Mutating a nanobody against a bacterial helix-turn-helix protein

The surface that the nanobody covered ran along a helix of the target, over the turn at its end, and across to a stretch near the C-terminus. It offered exposed leucines, charged side chains and backbone groups free to form hydrogen bonds. The target was a bacterial helix-turn-helix domain-containing protein.

Target sequence: MKRKMDDERLTYTIEECARLLGIGRNMAYERAKTGEIPVLKIGKRFLVPKRALDKLLEEGKPVASGGP

Starting nanobody: QVQLQESGGGLVQAGGSLRLSCAASRSSISGYVMNWYRQPPGMQRELVATIVVLGDTDYADSVKGRFTISRDRARNTVYLQMNSLKPEDTGVYYCNASRYNVDTGGTIDYWGQGTQVTVSS

Here is the predicted structure of the unmutated complex.
């Protein structure tokens, strides 16, 4: 049952993302603001796309917040 | 399944230094929070140092400024550099790989078998 829910998941909340990354909630929101954690804003909520989070977990690097 | 093996422990005099290594196999440690714990003689295991997925670190107050955790992803290895060692640092040091499981709300933990560190006066 739980594997099937995990297979169908398209997004994570910021709090779930924080726990997966091992950081505090406030740090996760700050990194979402800087773009180090890629987010979608849906209404008032910030959600992390599953594919983006899987990439962060696999690579262990923040997304660059800006370039030249 | 991550498999962890610690090394680098030994006998050292107070004020000395050691570097512990935790070599991981069967899976990459990239998606894990990596921890060092220690168990002093006759005491409970205690958290010493943490390096999270994106590289931030945190330390127990008793070791701040003396110990440094680091990670080498290419070698799939985590290190604990221990400087200015004290007799109180004596214990078995364990490497731990931890990941939150969103489906259960708990954690998945993998442990090494430990390496002995003995600091003499």
């Amino acid at each position: 049952m739980k594997r099937k829910m995990d297979d169908e998941r398209l997004t994570y909340t910021i709090e779930e993302c924080a726990r997966l990354l091992g950081i505090g909630r406030n740090m996760a929101y700050e990194r979402a603001k800087t773009g180090e954690i890629p987010v979608l804003k849906i209404g008032k909520r910030f959600l992390v796309p599953k594919r983006a989070l899987d990439k962060l977990l696999e690579e262990g690097k923040p997304v660059a917040s800006g370039g030249p | 399944q991550v498999q962890l093996q610690e090394s680098g422990g030994g006998l050292v005099q107070a004020g000395g230094s050691l570097r512990l290594s935790c070599a991981a196999s069967r899976s990459s440690i990239s998606g894990y929070v990596m921890n060092w714990y220690r168990q002093p003689p006759g005491m409970q295991r205690e958290l010493v140092a943490t390096i999270v997925v994106l590289g931030d670190t945190d330390y127990a107050d008793s070791v701040k400024g003396r110990f440094t955790i680091s990670r080498d992803r290419a070698r799939n290895t985590v290190y604990l550099q221990m400087n200015s060692l004290k007799p109180e640092d004596t214990g078995v040091y364990y490497c731990n790989a931890s990941r939150y499981n969103v489906d259960t709300g708990g954690t998945i933990d993998y442990w090494g078998q430990g390496t002995q560190v003995t600091v003499s006066s």

Residues were numbered sequentially along each chain, not by an antibody scheme. Every structure and every effect described here came from computer prediction, and none was measured.

At the start, the binder's CDR3 lay on target Y12, E16, R19 and L20. CDR2 surrounded target L21 and reached R31, while CDR1 and framework R73 hydrogen-bonded to the backbone of target L57 and G60, respectively. Each trial mutated the best design so far, called the parent, and was compared with it.

Trial 1. V102P, in CDR3, was predicted to stabilize the complex. The valine had rested on target Y12, E16 and L20, and the proline kept Y12 and L20. With no contact added, the gain may have come from the proline ring restricting the loop to a shape that suited this patch. This design became the parent.

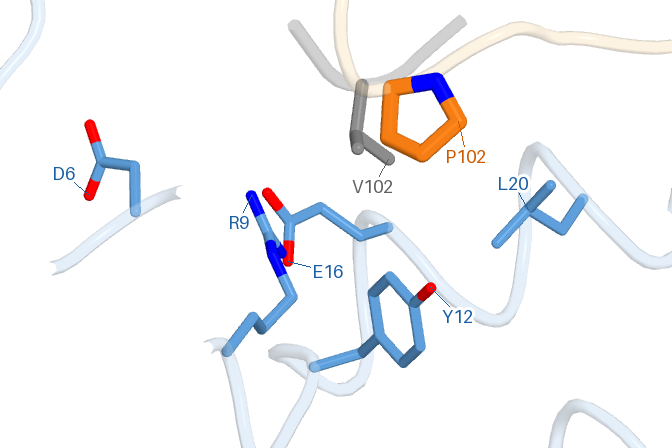
V102P beside target Y12, E16 and L20, with the old side chain gray, the new one orange and target residues blue. In every panel, a dashed line is a polar contact in that particular model; a bond that most other predictions lack is treated as absent in the text.

Trial 2. With D56N in CDR2 and R99G in CDR3, predicted binding was much weaker. Binder D56 had formed a salt bridge with target R31, whereas binder R99 only grazed target L57. The variant could not be placed reliably on the target, and this trial alone could not divide the loss between the two mutations.

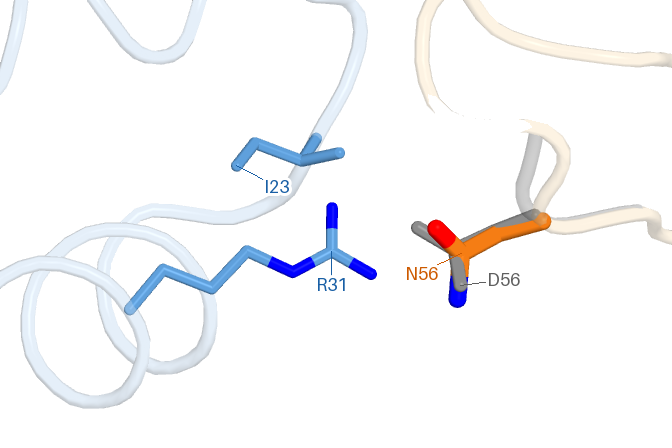
D56N near target I23 and R31, with the variant laid onto the parent's pose.

Trial 3. P102I made the modelled interaction weaker. The proline's packing on target Y12 and L20 gave way to an uncertain pose. Isoleucine is amply hydrophobic, so the result suggested that compactness or backbone restraint mattered more here than extra nonpolar surface.

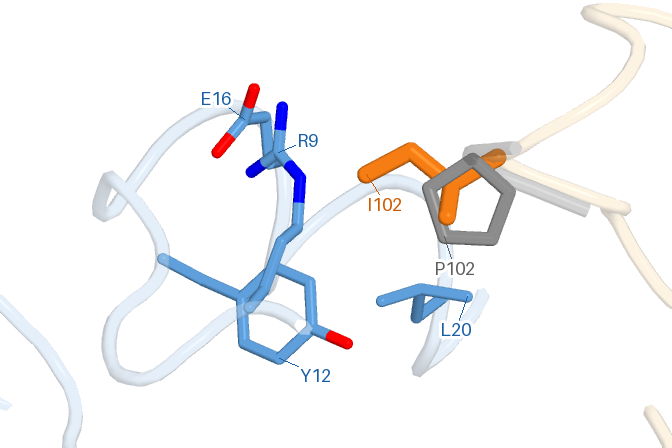
P102I with target R9, Y12, E16 and L20.

Trial 4. The D56E variant was expected to be a much weaker binder. Glutamate preserved the negative charge that had paired with target R31, yet no dependable pose emerged. Charge alone was evidently not enough, and the longer side chain may have put the carboxylate in an unsuitable place.

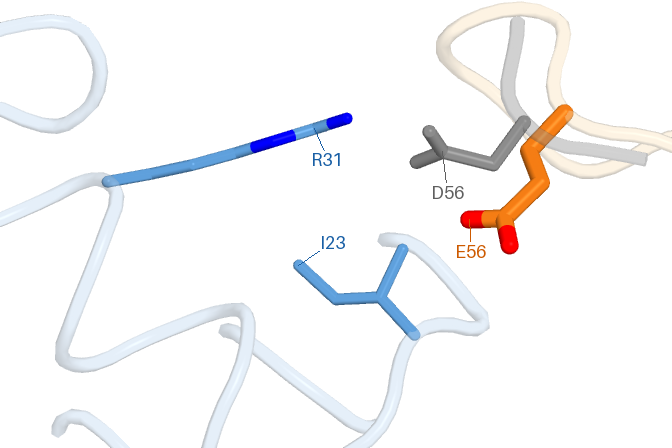
D56E near target I23 and R31.

Trial 5. D56N, now on its own, was predicted to destabilize the complex greatly. Asparagine has nearly the shape of aspartate but lacks the charge for a salt bridge to target R31, and the pose became uncertain. This mutation could therefore have accounted for trial 2. In this parent, the position seemed to need both aspartate's length and its charge.

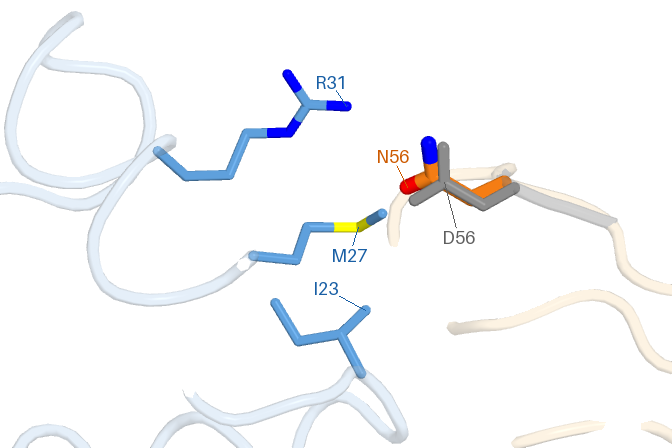
D56N with target I23, M27 and R31.

Trial 6. Predicted binding was far weaker after V33A in CDR1. The valine had only brushed target L21 and G22, and the alanine variant had no well-defined placement. Such light contact hardly explained so large a loss. Possibly the branched side chain filled space at the interface or supported the neighboring loops.

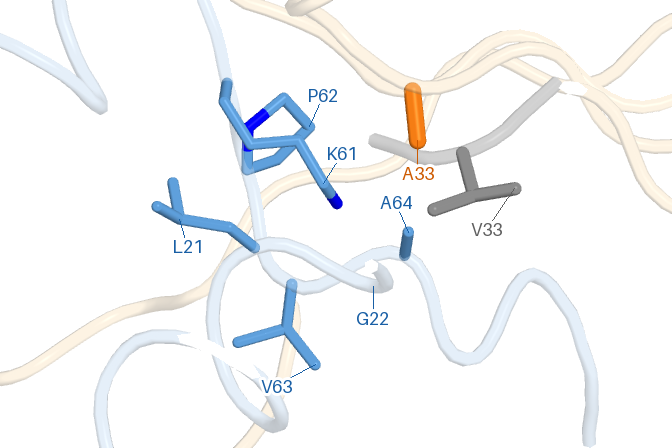
V33A near target L21 and G22.

Trial 7. G31M, also in CDR1, made the modelled interaction much weaker. The glycine had made a backbone-to-backbone hydrogen bond with target L57, and with methionine the docking was unresolved. Glycine permits close approach and unusual backbone angles, either of which a side chain could have compromised.

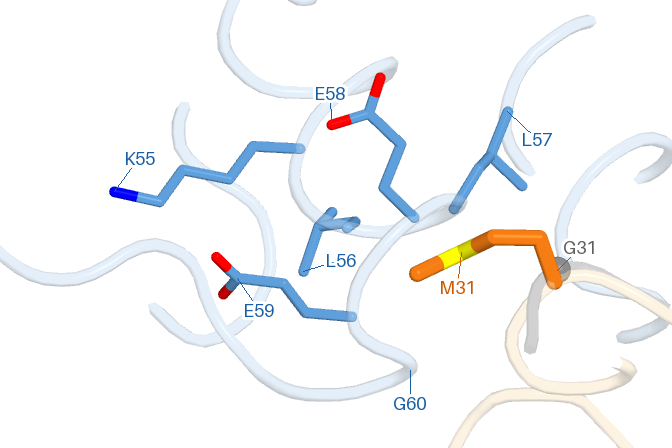
G31M beside target L56, L57 and E58, overlaid on the parent's pose.

Trial 8. Together, Y100L and P102T in CDR3 were predicted to destabilize the complex severely. Binder Y100 had hydrogen-bonded to target R19 and lain against R19 and L20, next to the proline on Y12 and L20. The pair removed an aromatic ring, its hydroxyl and the proline's restraint at once. No reliable pose remained, and neither mutation could be singled out.

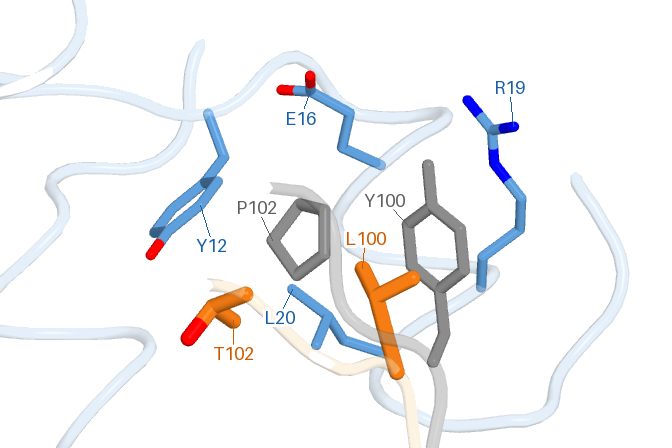
Y100L and P102T near target Y12, E16, R19 and L20, overlaid on the parent's pose.

Trial 9. S30Y with G31I gave a design expected to be a far weaker binder. Binder S30 had skimmed the target from L57 to G60, beside the glycine's hydrogen bond to L57. The variant's placement was uncertain. Crowding at binder position 31 would fit trial 7, although the tyrosine might also have contributed.

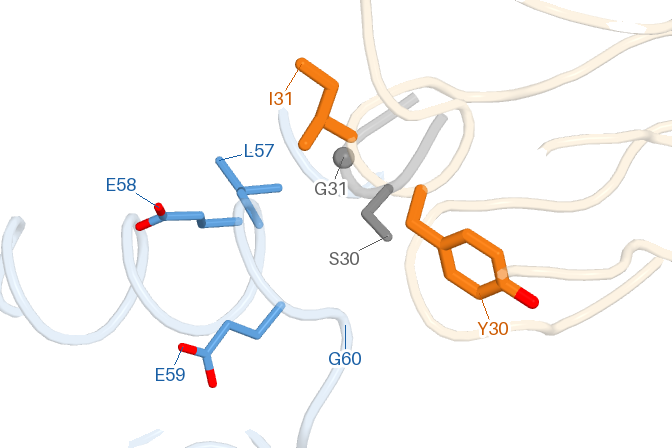
S30Y and G31I along target L57, E58, E59 and G60.

Trial 10. For P102L, predicted binding was weaker. As with isoleucine, the proline's fit against target Y12 and L20 was replaced by a doubtful pose. Valine, isoleucine and leucine had now all fallen short of proline, which pointed toward its ring as the useful feature.

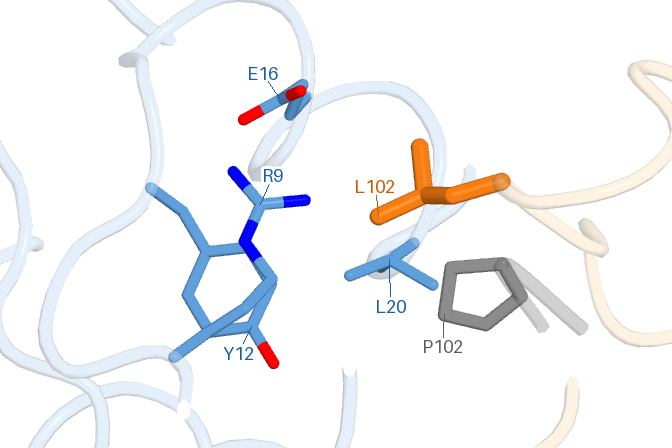
P102L with target R9, Y12, E16 and L20.

Trial 11. The modelled interaction got much weaker with V53P in CDR2 and Y100A in CDR3. Binder V53 had touched target L21 and L57 and formed a backbone hydrogen bond with L21. Proline has no amide hydrogen to donate, and alanine could hardly cover target R19 and L20 as tyrosine had. Either change might explain why no convincing pose was found.

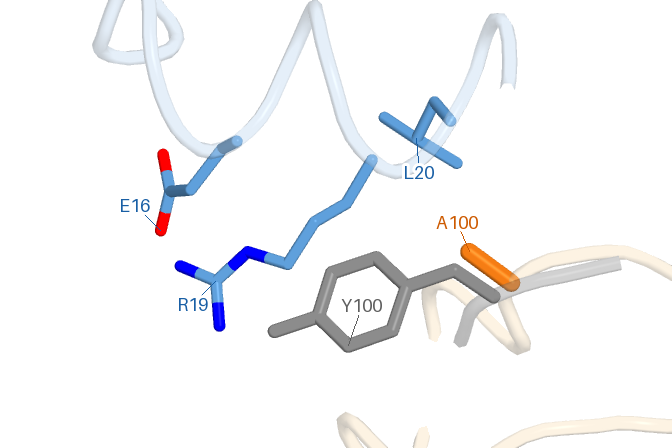
Y100A near target E16, R19 and L20, overlaid on the parent's pose.

Trial 12. L54F and D56G, both in CDR2, were predicted to destabilize the complex sharply. The leucine had sat against target L21 and K61, and the aspartate had paired with target R31. The variant had no trustworthy pose. Because other replacements of binder D56 had been costly alone, the result said little about the phenylalanine.

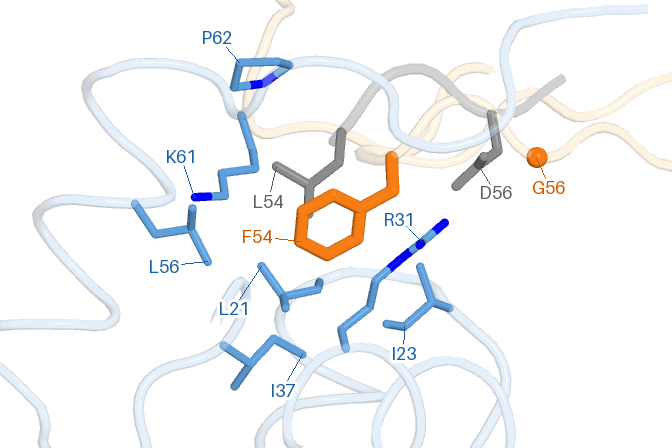
L54F and D56G among target L21, R31, L56, K61 and P62.

Trial 13. Combining S30L with G31S made predicted binding much weaker. The mutations fell where CDR1 lightly touched target L57 to G60 and bonded to the L57 backbone, and the pose was again unresolved. Even a small side chain at binder position 31 may have been too much, though the leucine's share was unknown.

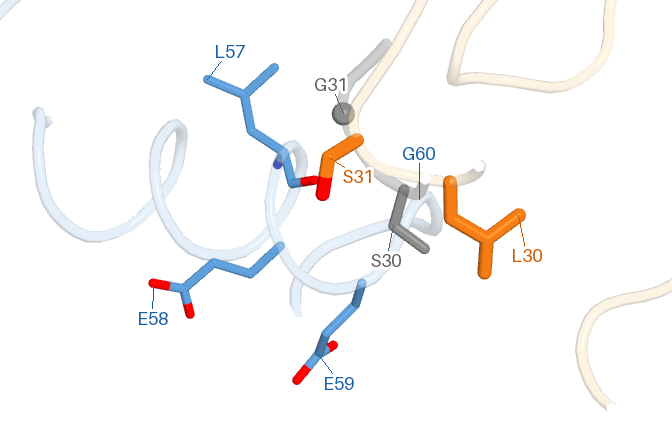
S30L and G31S along target L57 to G60, overlaid on the parent's pose.

Trial 14. S30H left the modelled interaction essentially unchanged. Where serine had made only glancing contact, histidine hydrogen-bonded to the backbone of target E58 and rested on E59. Binder L54 also picked up target L56. The position had room for a larger polar residue, but the new contacts brought no net benefit, and the parent was kept.

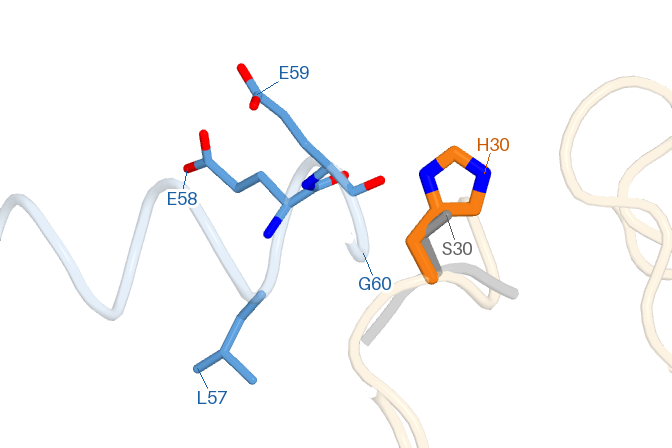
S30H with target L57, E58, E59 and G60.

Trial 15. With V33I, the design was expected to be a stronger binder. Isoleucine settled against target L21 and G22, which valine had scarcely reached. The progression from alanine through valine to isoleucine suggested a small hydrophobic gap that an extra methylene helped to fill. V33I joined V102P in the new parent.

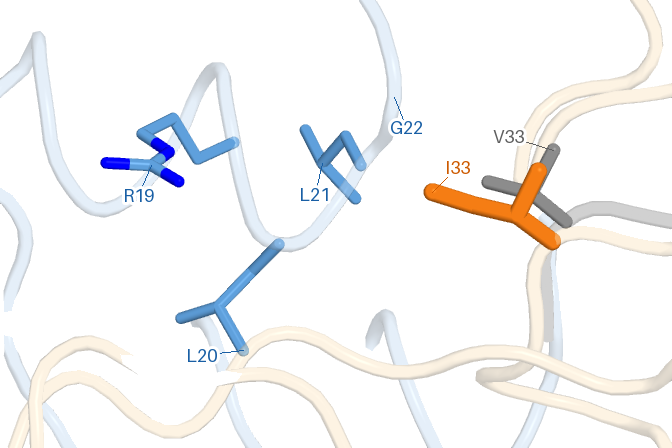
V33I beside target L20, L21 and G22.

Trial 16. D103Y, in CDR3, was predicted to destabilize the complex. In the parent, the aspartate formed a salt bridge with target R9, whereas the tyrosine merely grazed target K50. The likely cost was giving up a charge pair without finding a surface for the ring to cover.

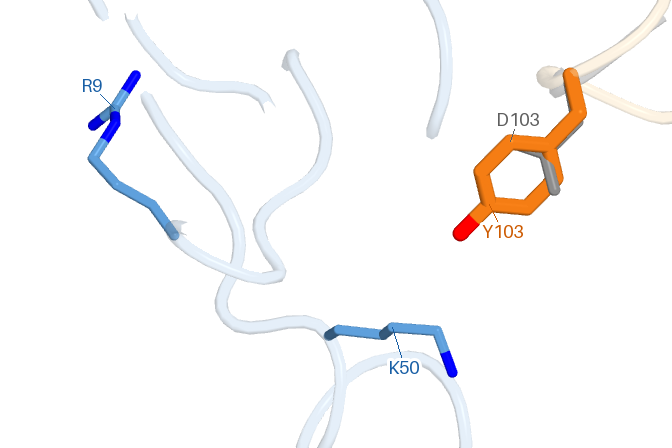
D103Y with target R9 and K50.

Trial 17. Y100V together with P102Y made the modelled interaction far weaker. Binder Y100 had covered target E16, R19 and L20, and the proline had met R9, Y12, E16 and L20. Moving the aromatic ring along the loop left no credible pose. The two side chains seemed not to be interchangeable, though their effects were not separated.

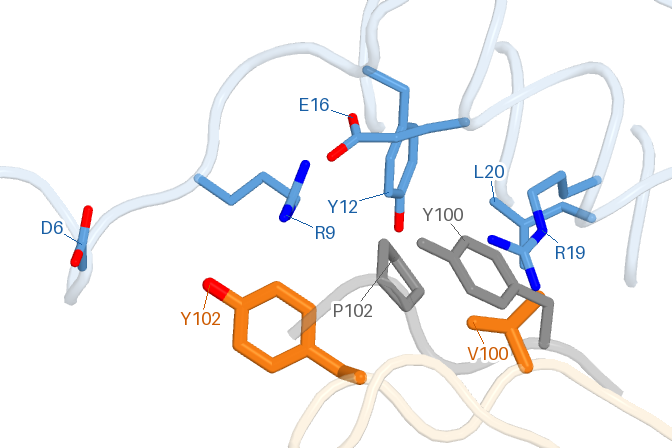
Y100V and P102Y near target Y12, E16, R19 and L20, overlaid on the parent's pose.

Trial 18. With S30N and L54F, predicted binding was much stronger. Asparagine kept the hydrogen bond to the target E58 backbone and the contact with E59 that serine made in this parent. Phenylalanine retained the leucine's contacts with target L21, L56 and K61 and extended to R31, G60 and P62. Binder V53 shifted from target L57 to G60, binder R99 gained target L20, and binder D56 lost its salt bridge to target R31. The broad ring was a plausible source of the gain, but neither mutation was tested alone. Both were carried forward.

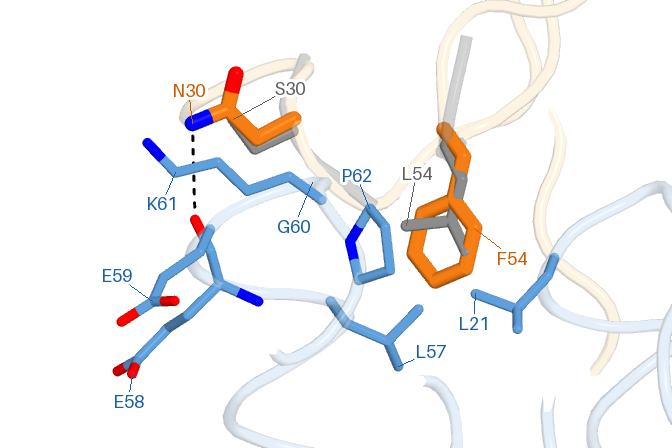
S30N and L54F with target L21, E58, E59, G60, K61 and P62.

Trial 19. Y100I was predicted to destabilize the complex greatly. The tyrosine had lain across target R19 and L20, and the isoleucine variant could not be positioned with confidence. This single mutation suggested that hydrophobicity was insufficient, and that a flat ring or its hydroxyl better suited the neighboring arginine and leucine.

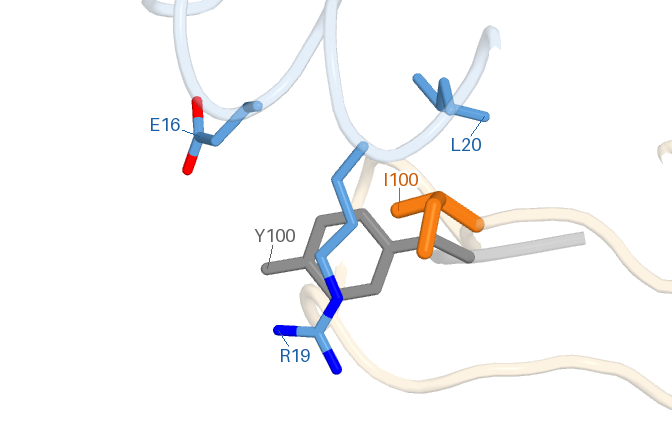
Y100I near target E16, R19 and L20, overlaid on the parent's pose.

The best design overall came from trial 18 and carried S30N, V33I, L54F and V102P. Its modelled pose was confident, and it was expected to be a much stronger binder than the starting nanobody.

Final nanobody: QVQLQESGGGLVQAGGSLRLSCAASRSSINGYIMNWYRQPPGMQRELVATIVVFGDTDYADSVKGRFTISRDRARNTVYLQMNSLKPEDTGVYYCNASRYNPDTGGTIDYWGQGTQVTVSS

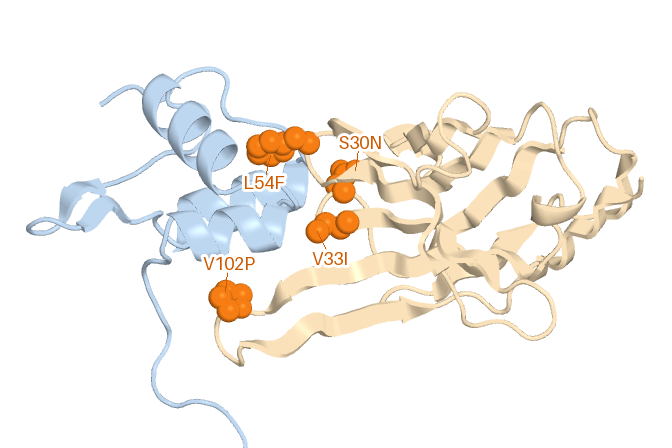
The whole final complex, with the target pale blue, the binder pale orange and the side chains that differ from the start as orange spheres.

What the predictions favored on this target was close nonpolar packing around its L20 and L21, framed by backbone hydrogen bonds. On the L20 side, the binder did best with tyrosine at 100 and a compact, rigid proline at 102. On the L21 side, it did best with isoleucine at 33 and, alongside asparagine at 30, phenylalanine at 54 reaching toward target K61 and P62. Binder N30, G31, V53 and R73 bonded to the target backbone at E58, L57, L21 and G60, respectively, and position 30 accepted several polar residues.

The predictions also favored keeping aspartate at binder 103, which ended up hydrogen-bonded to target Y12, and at binder 56, although the best design no longer showed that residue's salt bridge. They argued against adding a side chain at binder 31, shrinking 33, replacing the ring at 100 with an aliphatic group, or putting larger hydrophobic residues at 102.